# Editing a minibinder against a Helicobacter pylori DUF3519 protein

The starting design is a helical minibinder of 64 residues that rests mainly through its fourth helix on the target, a DUF3519 domain-containing protein from Helicobacter pylori. All structures and binding outcomes here come from computation, not from measurement.

Starting design: MSDEELKQRLRRIFSVWASDEEVEAVVSDPRAIEILREYAEKRNPSDAELRKAFVKLLVKIESR

Target: HNYSEFKNDGLGAINKLLETKKGFVAGAFHKQGLGDIDLVWGKGGKDGYGLAHILERRMQNNKDLKQSEKEKYALSIVKSIPNIIHNGAFKRDSKNRAYIEYQGIKVGLKDNWMGDNLKNKWVITAYEDIRE

Predicted complex (target, then binder):
């Protein structure tokens, strides 16, 4: 299901998908030079993607945090996505994977689905690298 | 560094993902600011490490 009422409303799209835990928002974000960017709930687990994947990975990778802290961290990353996309710079890594980076936080993008090229890019993941 | 330099740095780092209210709750808390100063001086943490510390302090502050 496309919650199209949240087109160009990134935070609204996030809140809706967090509430329903299903579906997507086509064009939840728009970035000059890239066009519309879709947001999906997706799935966790192996080959996970979307908000479900982001939440799962952020909590898995923060084993040193208490559960309430893990949840707050994961939600903070998710809620930052509109800010990262709006203010960040589009880049590609050494494996030609697309992302937008702002202040060390990365929003990973894809422009294909099951091998088919899509008009819109979509959010596959978001994270920040924690270094020592 | 001075308290003001530290607070300015922390506001910049935390505003990426936190509301103005959340940022100020942490940077205006004397105990939180001392913990962050000691961490910054002792470990020279990355922005990401400081954001994780911020989350821990914010959760503690909100649980009062």
């Amino acid at each position: 299901h496309n919650y199209s009422e949240f087109k160009n409303d990134g935070l609204g799209a996030i809140n809706k998908l967090l509430e329903t835990k299903k579906g997507f928002v086509a064009g939840a974000f728009h970035k000059q030079g890239l066009g519309d960017i879709d947001l999906v709930w997706g799935k966790g687990g192996k080959d996970g993607y979307g908000l479900a994947h982001i939440l799962e990975r952020r909590m898995q990778n923060n084993k040193d945090l208490k559960q309430s802290e893990k949840e707050k961290y994961a939600l903070s990353i998710v809620k930052s996505i509109p800010n990262i996309i709006h203010n960040g710079a589009f880049k590609r890594d050494s494996k030609n994977r697309a992302y937008i980076e702002y202040q060390g936080i990365k929003v990973g993008l894809k422009d294909n689905w099951m091998g088919d090229n899509l008009k819109n890019k979509w959010v596959i993941t978001a994270y920040e690298d924690i270094r020592e | 560094m001075s308290d003001e330099e530290l607070k300015q740095r922390l506001r910049r780092i935390f505003s990426v993902w936190a509301s103005d209210e959340e940022v100020e709750a942490v940077v205006s808390d004397p105990r939180a600011i001392e913990i962050l100063r000691e961490y910054a001086e002792k470990r020279n943490p990355s922005d990401a490490e400081l954001r994780k510390a911020f989350v821990k302090l914010l959760v503690k502050i909100e649980s009062r």

Residues belong to the binder unless marked as the target's. On helix 4, V55, L58 and V59 gather around target K72, K52 pairs with target D64, and R51 pairs with target E128. Helix 1 adds packing through V16 and W17, while E22 reaches in from helix 2.

## E22->D

E22 forms a salt bridge with target K72. Does length matter if the charge stays?

Result: Predicted affinity is lower. D22 keeps the bridge, but V16 loses its packing on target I105. The shorter acid may shift the binder as it reaches for its partner.

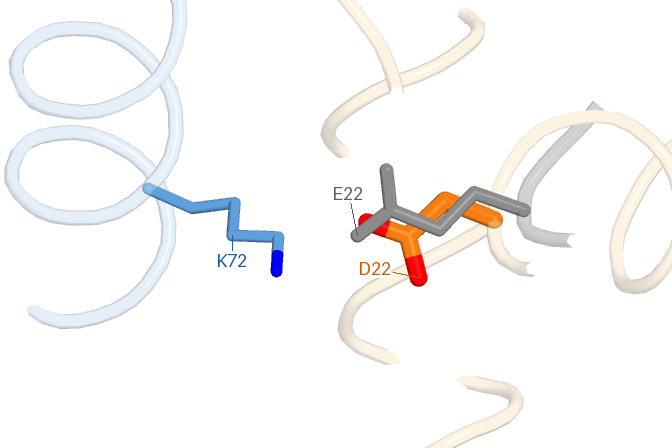
E22->D beside target K72, with the old side chain gray, the new one orange and the target blue. Here and below, any dashes link polar atoms that lie close in one sampled model; the discussion ignores those that don't recur across predictions.

## W17->V, E49->V, R51->Y, V55->T

W17 lies against target Y73, S76 and I77, and E49 grazes target I130 and R131. Besides its salt bridge, R51 hydrogen-bonds to the backbone of target Q103. V55 sits among target E69, K72 and Y73. What follows from replacing all four?

Result: The variant is predicted to be neutral and is not kept. V17 makes little contact and V49 nothing steady, while Y51 keeps the backbone bond and T55 the packing. The bridges to target E128 and D64 disappear, perhaps offset by Y51 meeting target I105 and K52 meeting target Y73.

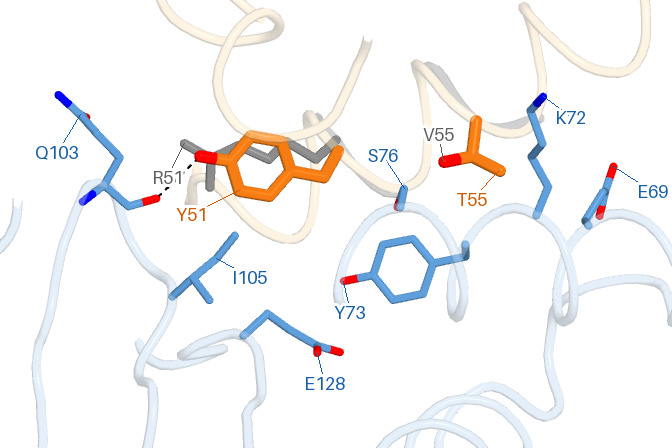
V55->T and R51->Y with target K72, Y73, Q103 and E128.

## A48->R, E49->K, R51->N, K56->R

A48 rests on target E128 and I130, and K56 on target L65 and E69. E49 is peripheral, while R51 bridges to target E128. How does helix 4 respond to rearranged charges?

Result: Predicted affinity is far lower. No reliable binding arrangement emerges, so contacts cannot identify the cause.

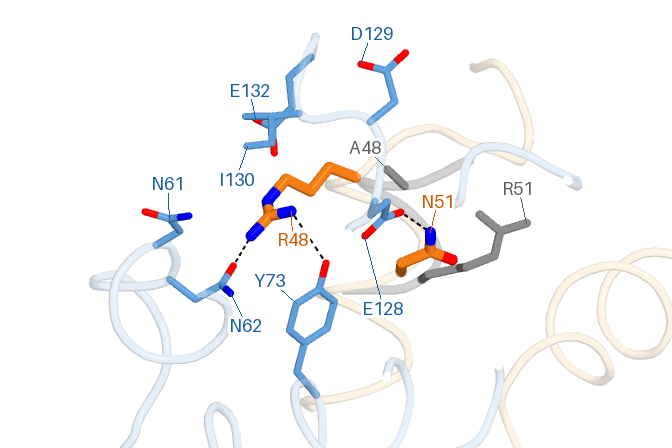
A48->R and R51->N with target Y73, E128 and I130.

## E22->D, A48->F, E49->D, K52->R

E22 pairs with target K72, A48 and E49 lie by target I130, and K52 engages target N62, D64 and L65. What happens when shapes change but charges stay?

Result: The edits are predicted to be damaging. R52 keeps the lysine's partners and F48 adds target Y73, but D22 loses its bridge and helix 1 sheds packing. E22->D, unfavorable alone, plausibly contributes.

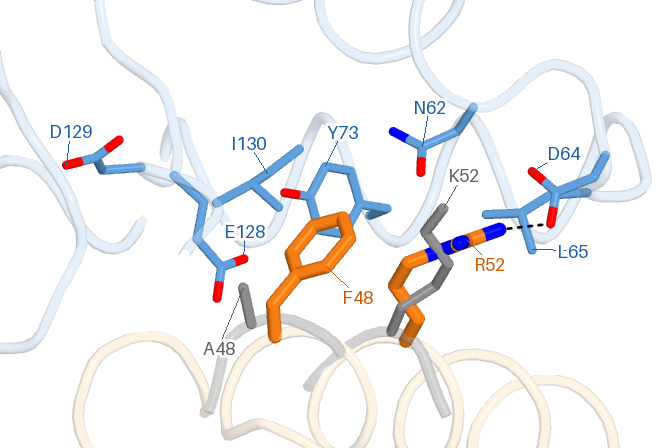
K52->R and A48->F with target D64, Y73 and I130.

## V55->F

V55 nestles against target E69, K72 and Y73. What does an aromatic ring do here?

Result: The edit is predicted to be strongly deleterious, and the binder cannot be placed with confidence. The space against this target helix is probably too tight for phenylalanine.

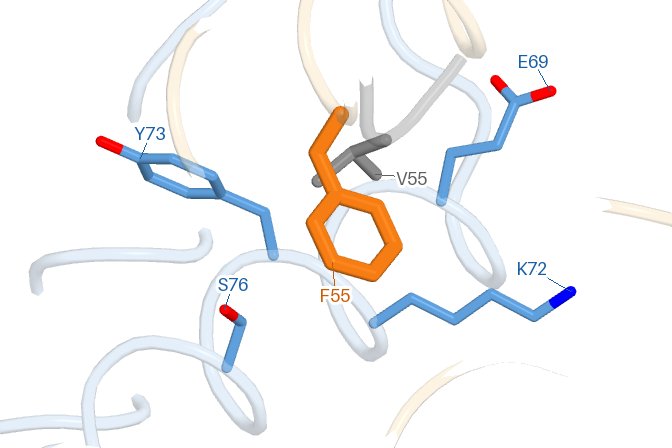
V55->F with target E69, K72 and Y73.

## I13->S, V16->N, K52->N, K56->F

I13 has no stable target contact, and V16 touches target N83, Q103 and I105. Both lysines lean on target L65. How do three small polar residues and a ring compare?

Result: Predicted affinity is much lower, with no dependable pose. Losing hydrophobic packing and the charge facing target D64 could both matter.

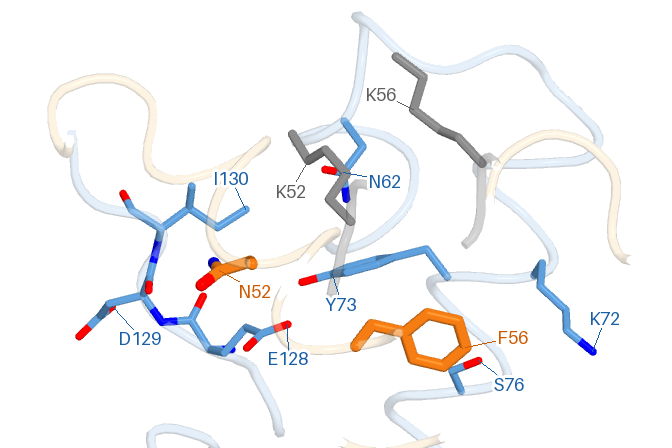
K52->N and K56->F, overlaid on the current lead's pose, with target N62, K72 and Y73.

## V59->A

V59 covers target S68, E69 and K72. How much do two methyl groups matter?

Result: Removing them is predicted to be severely damaging, and the pose becomes uncertain. Alanine is probably too short to pack against the target helix.

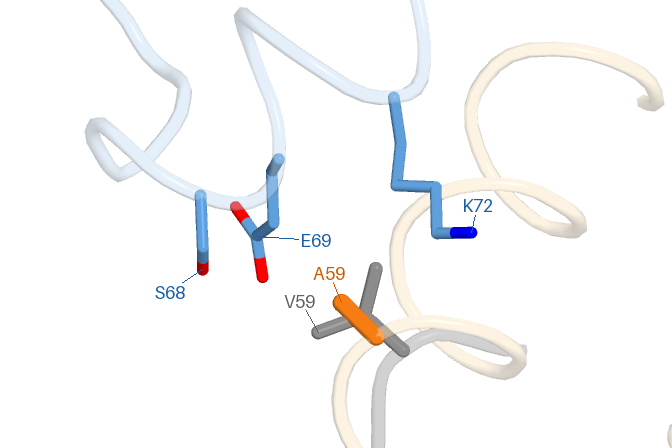
V59->A with target S68, E69 and K72.

## E49->F, R51->G, K52->R, E62->R

R51 and K52 pair with target E128 and D64, whereas E49 only brushes target I130 and E62 brushes target K72. What comes of editing central and marginal positions together?

Result: Predicted affinity is far lower, and no clear pose remains. Glycine removes a salt-bridging side chain and may loosen the helix, though its effect is not isolated.

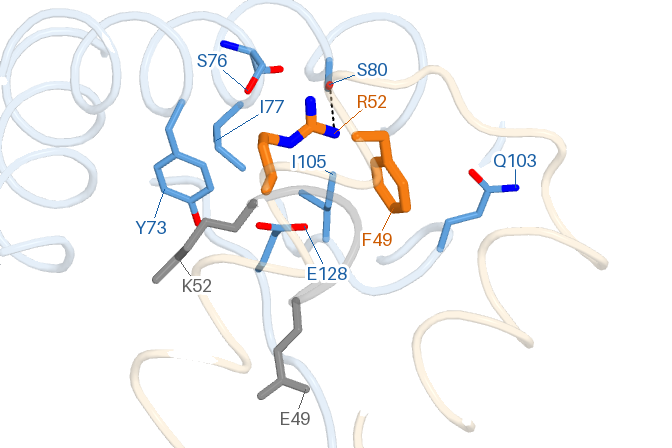
K52->R and E49->F with target Y73, Q103 and E128.

## R12->T, E49->F, R51->D, V55->R

R12 skims target Q103, and E49 skims target I130. R51 pairs with target E128, and V55 adjoins target K72. How does the target receive the new charges?

Result: The variant is predicted to be highly deleterious and has no trustworthy placement. In the original pose, D51 and R55 would each face a like charge, a possible cause.

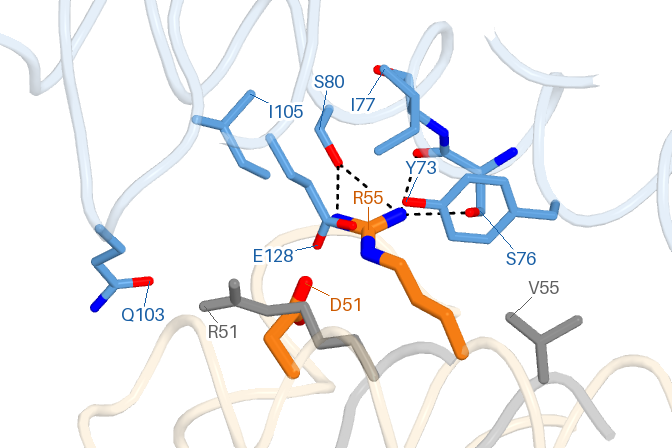
V55->R and R51->D with target Y73, Q103 and E128.

## I13->L, V16->L, W17->I, A48->H

I13 lacks a steady target partner. V16 meets target N83, Q103 and I105, W17 covers target Y73, S76 and I77, and A48 touches target E128 and I130. What does reshaping these patches do?

Result: Predicted affinity is higher, and this variant becomes the current lead. H48 hydrogen-bonds to target E128 and reaches target Y73, as K52 now does. L16 settles against target I84, Y102 and I105, I17 makes a backbone hydrogen bond with target S76, and L13 stays out of steady contact. The new bonds may help, but no single edit can take the credit.

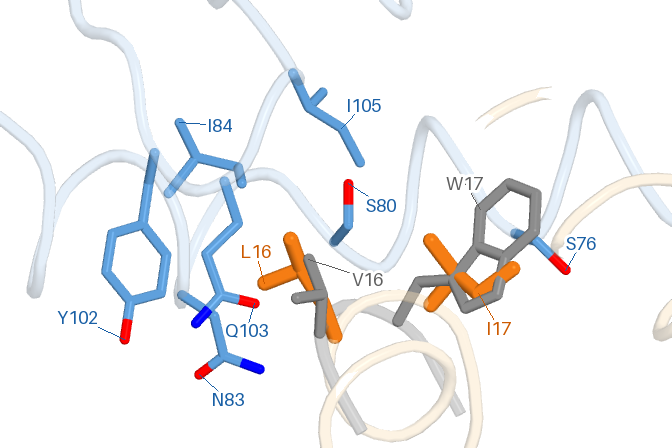
V16->L and W17->I with target S76, I84, Y102 and I105.

## D47->R

In the current lead, D47 makes only glancing contact with target E128. What does reversing its charge do?

Result: The edit is predicted to be beneficial and is carried forward. R47 forms a salt bridge with target E132, lies along target Q103 and bonds to its backbone, although I17 loses its hydrogen bond. A long cation likely suits this acidic patch better than another acid.

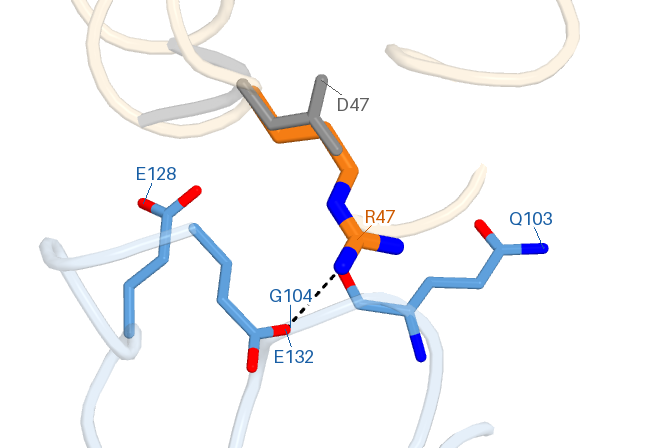
D47->R with target Q103, E128 and E132.

## E22->D, R47->D, R51->I, K52->R

The four existing residues bridge to target K72, E132, E128 and D64, respectively. What if two keep their charge and two do not?

Result: Predicted affinity is much lower, and the pose is unresolved. Removing both arginines from the acidic patch is a plausible explanation.

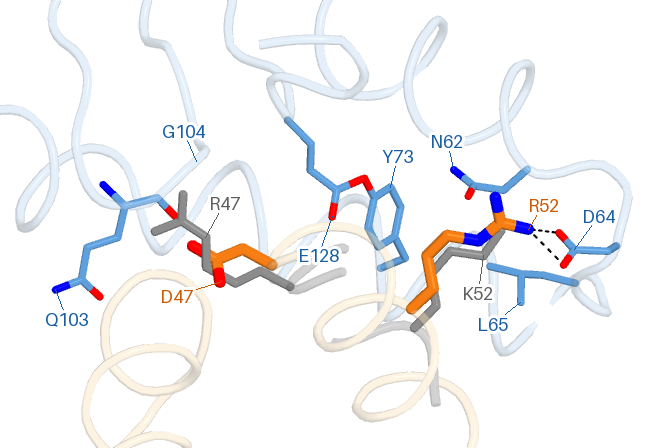
K52->R and R47->D with target D64, Q103 and E128.

## S46->K, R51->Y, K52->V, K56->H

Loop residue S46 grazes target E132. R51 and K52 bridge to target E128 and D64, and K56 lies on target L65 and E69. What happens when positive charge moves from helix to loop?

Result: The change is predicted to be very damaging. K46 hardly engages, while H56 hydrogen-bonds to target E69. Y51 and V52 offer packing alone, and both bonds to the backbone of target Q103 vanish. The lost polar contacts probably outweigh the gains.

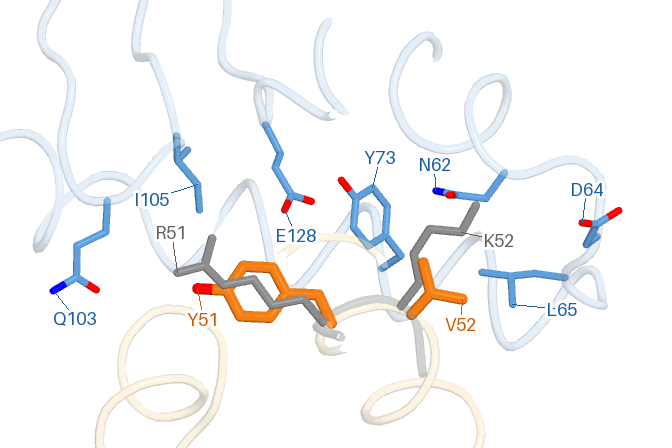
K52->V and R51->Y with target D64, L65, Q103 and E128.

## L16->I, K52->N, K56->V, E62->Y

In the current lead, L16 contacts target S80, I84, Y102 and I105. K52 pairs with target D64, K56 touches target L65 and E69, and E62 now bridges to target K72. How do uncharged replacements fare?

Result: Predicted affinity is far lower, without a convincing pose. Removing two salt-bridging residues may be responsible.

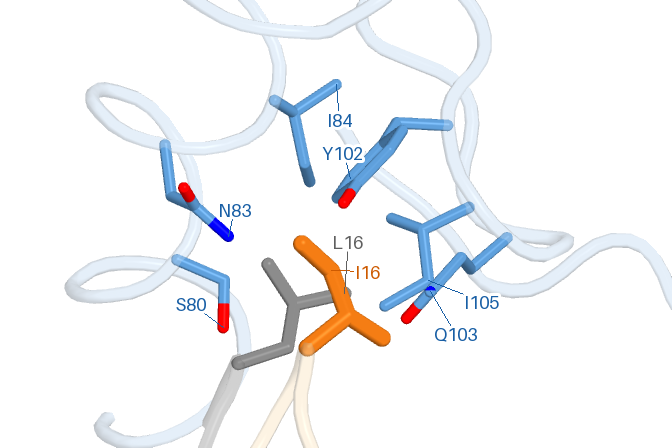
L16->I with target S80, I84, Y102 and I105.

## L16->V

L16 occupies the patch around target I84, Y102 and I105. What does the original valine do in this setting?

Result: The reversion is predicted to be advantageous and joins the current lead. V16 regains its backbone hydrogen bond with target N83 and touches target Y102 and Q103, while I17 takes up target I105. The smaller residue may seat helix 1 better, suggesting that leucine was a passenger in the earlier gain.

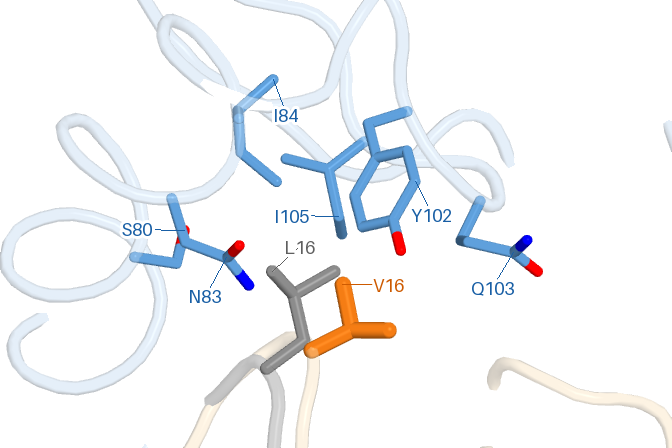
L16->V with target N83, Y102, Q103 and I105.

## V59->A

V59 now rests on target E69 and K72. Does alanine behave differently in the current lead?

Result: Predicted affinity is again lower, though less drastically. The binder keeps a pose and K52 gains target Y73, but A59 scarcely reaches target K72, supporting the idea that it is too small.

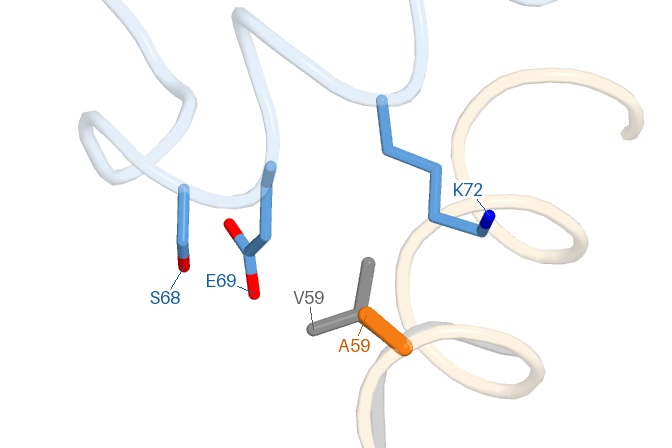
V59->A beside target S68, E69 and K72.

## E22->D, K52->Y, K56->A, E62->P

E22 and E62 both pair with target K72, K52 pairs with target D64, and K56 leans on target L65 and E69. What does editing this charged group do?

Result: The variant is predicted to be strongly deleterious. D22 keeps its bridge and Y52 lies against target L65 and Y73, but the bridges from positions 52 and 62 are gone and A56 makes little contact. These losses probably add up, and proline may also disturb helix 4.

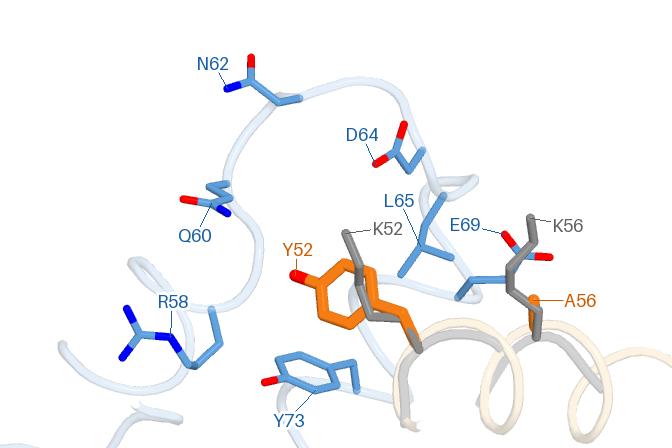
K52->Y and K56->A with target D64, L65, E69 and Y73.

## What this target wants from a binder

The best design carries I13->L, W17->I, D47->R and A48->H. Its predicted affinity is far higher than the starting design's, and its interface is confidently modelled.

Best design: MSDEELKQRLRRLFSVIASDEEVEAVVSDPRAIEILREYAEKRNPSRHELRKAFVKLLVKIESR

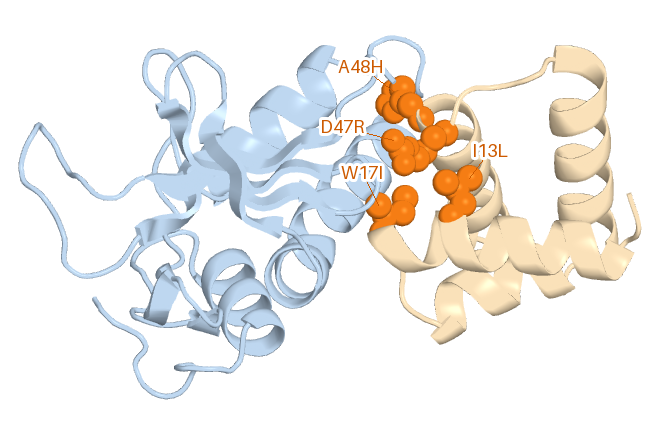
The whole complex, with the target pale blue, the binder pale orange and side chains that differ from the start as orange spheres.

The predictions favor positive side chains on helix 4 opposite the target's acids: R47 for target E132, R51 for target E128 and K52 for target D64. Both arginines also hold the backbone of target Q103. H48 adds packing and a hydrogen bond, though it is never tested alone.

Along the target helix, they favor compact branched residues at 55 and 59, supported by K56 and L58, with glutamates at 22 and 62 pairing with target K72. On helix 1, valine is preferred to leucine at 16, alongside isoleucine at 17.

They disfavor a bulky ring at 55, alanine at 59, aspartate at 22, and most combinations that strip away salt bridges.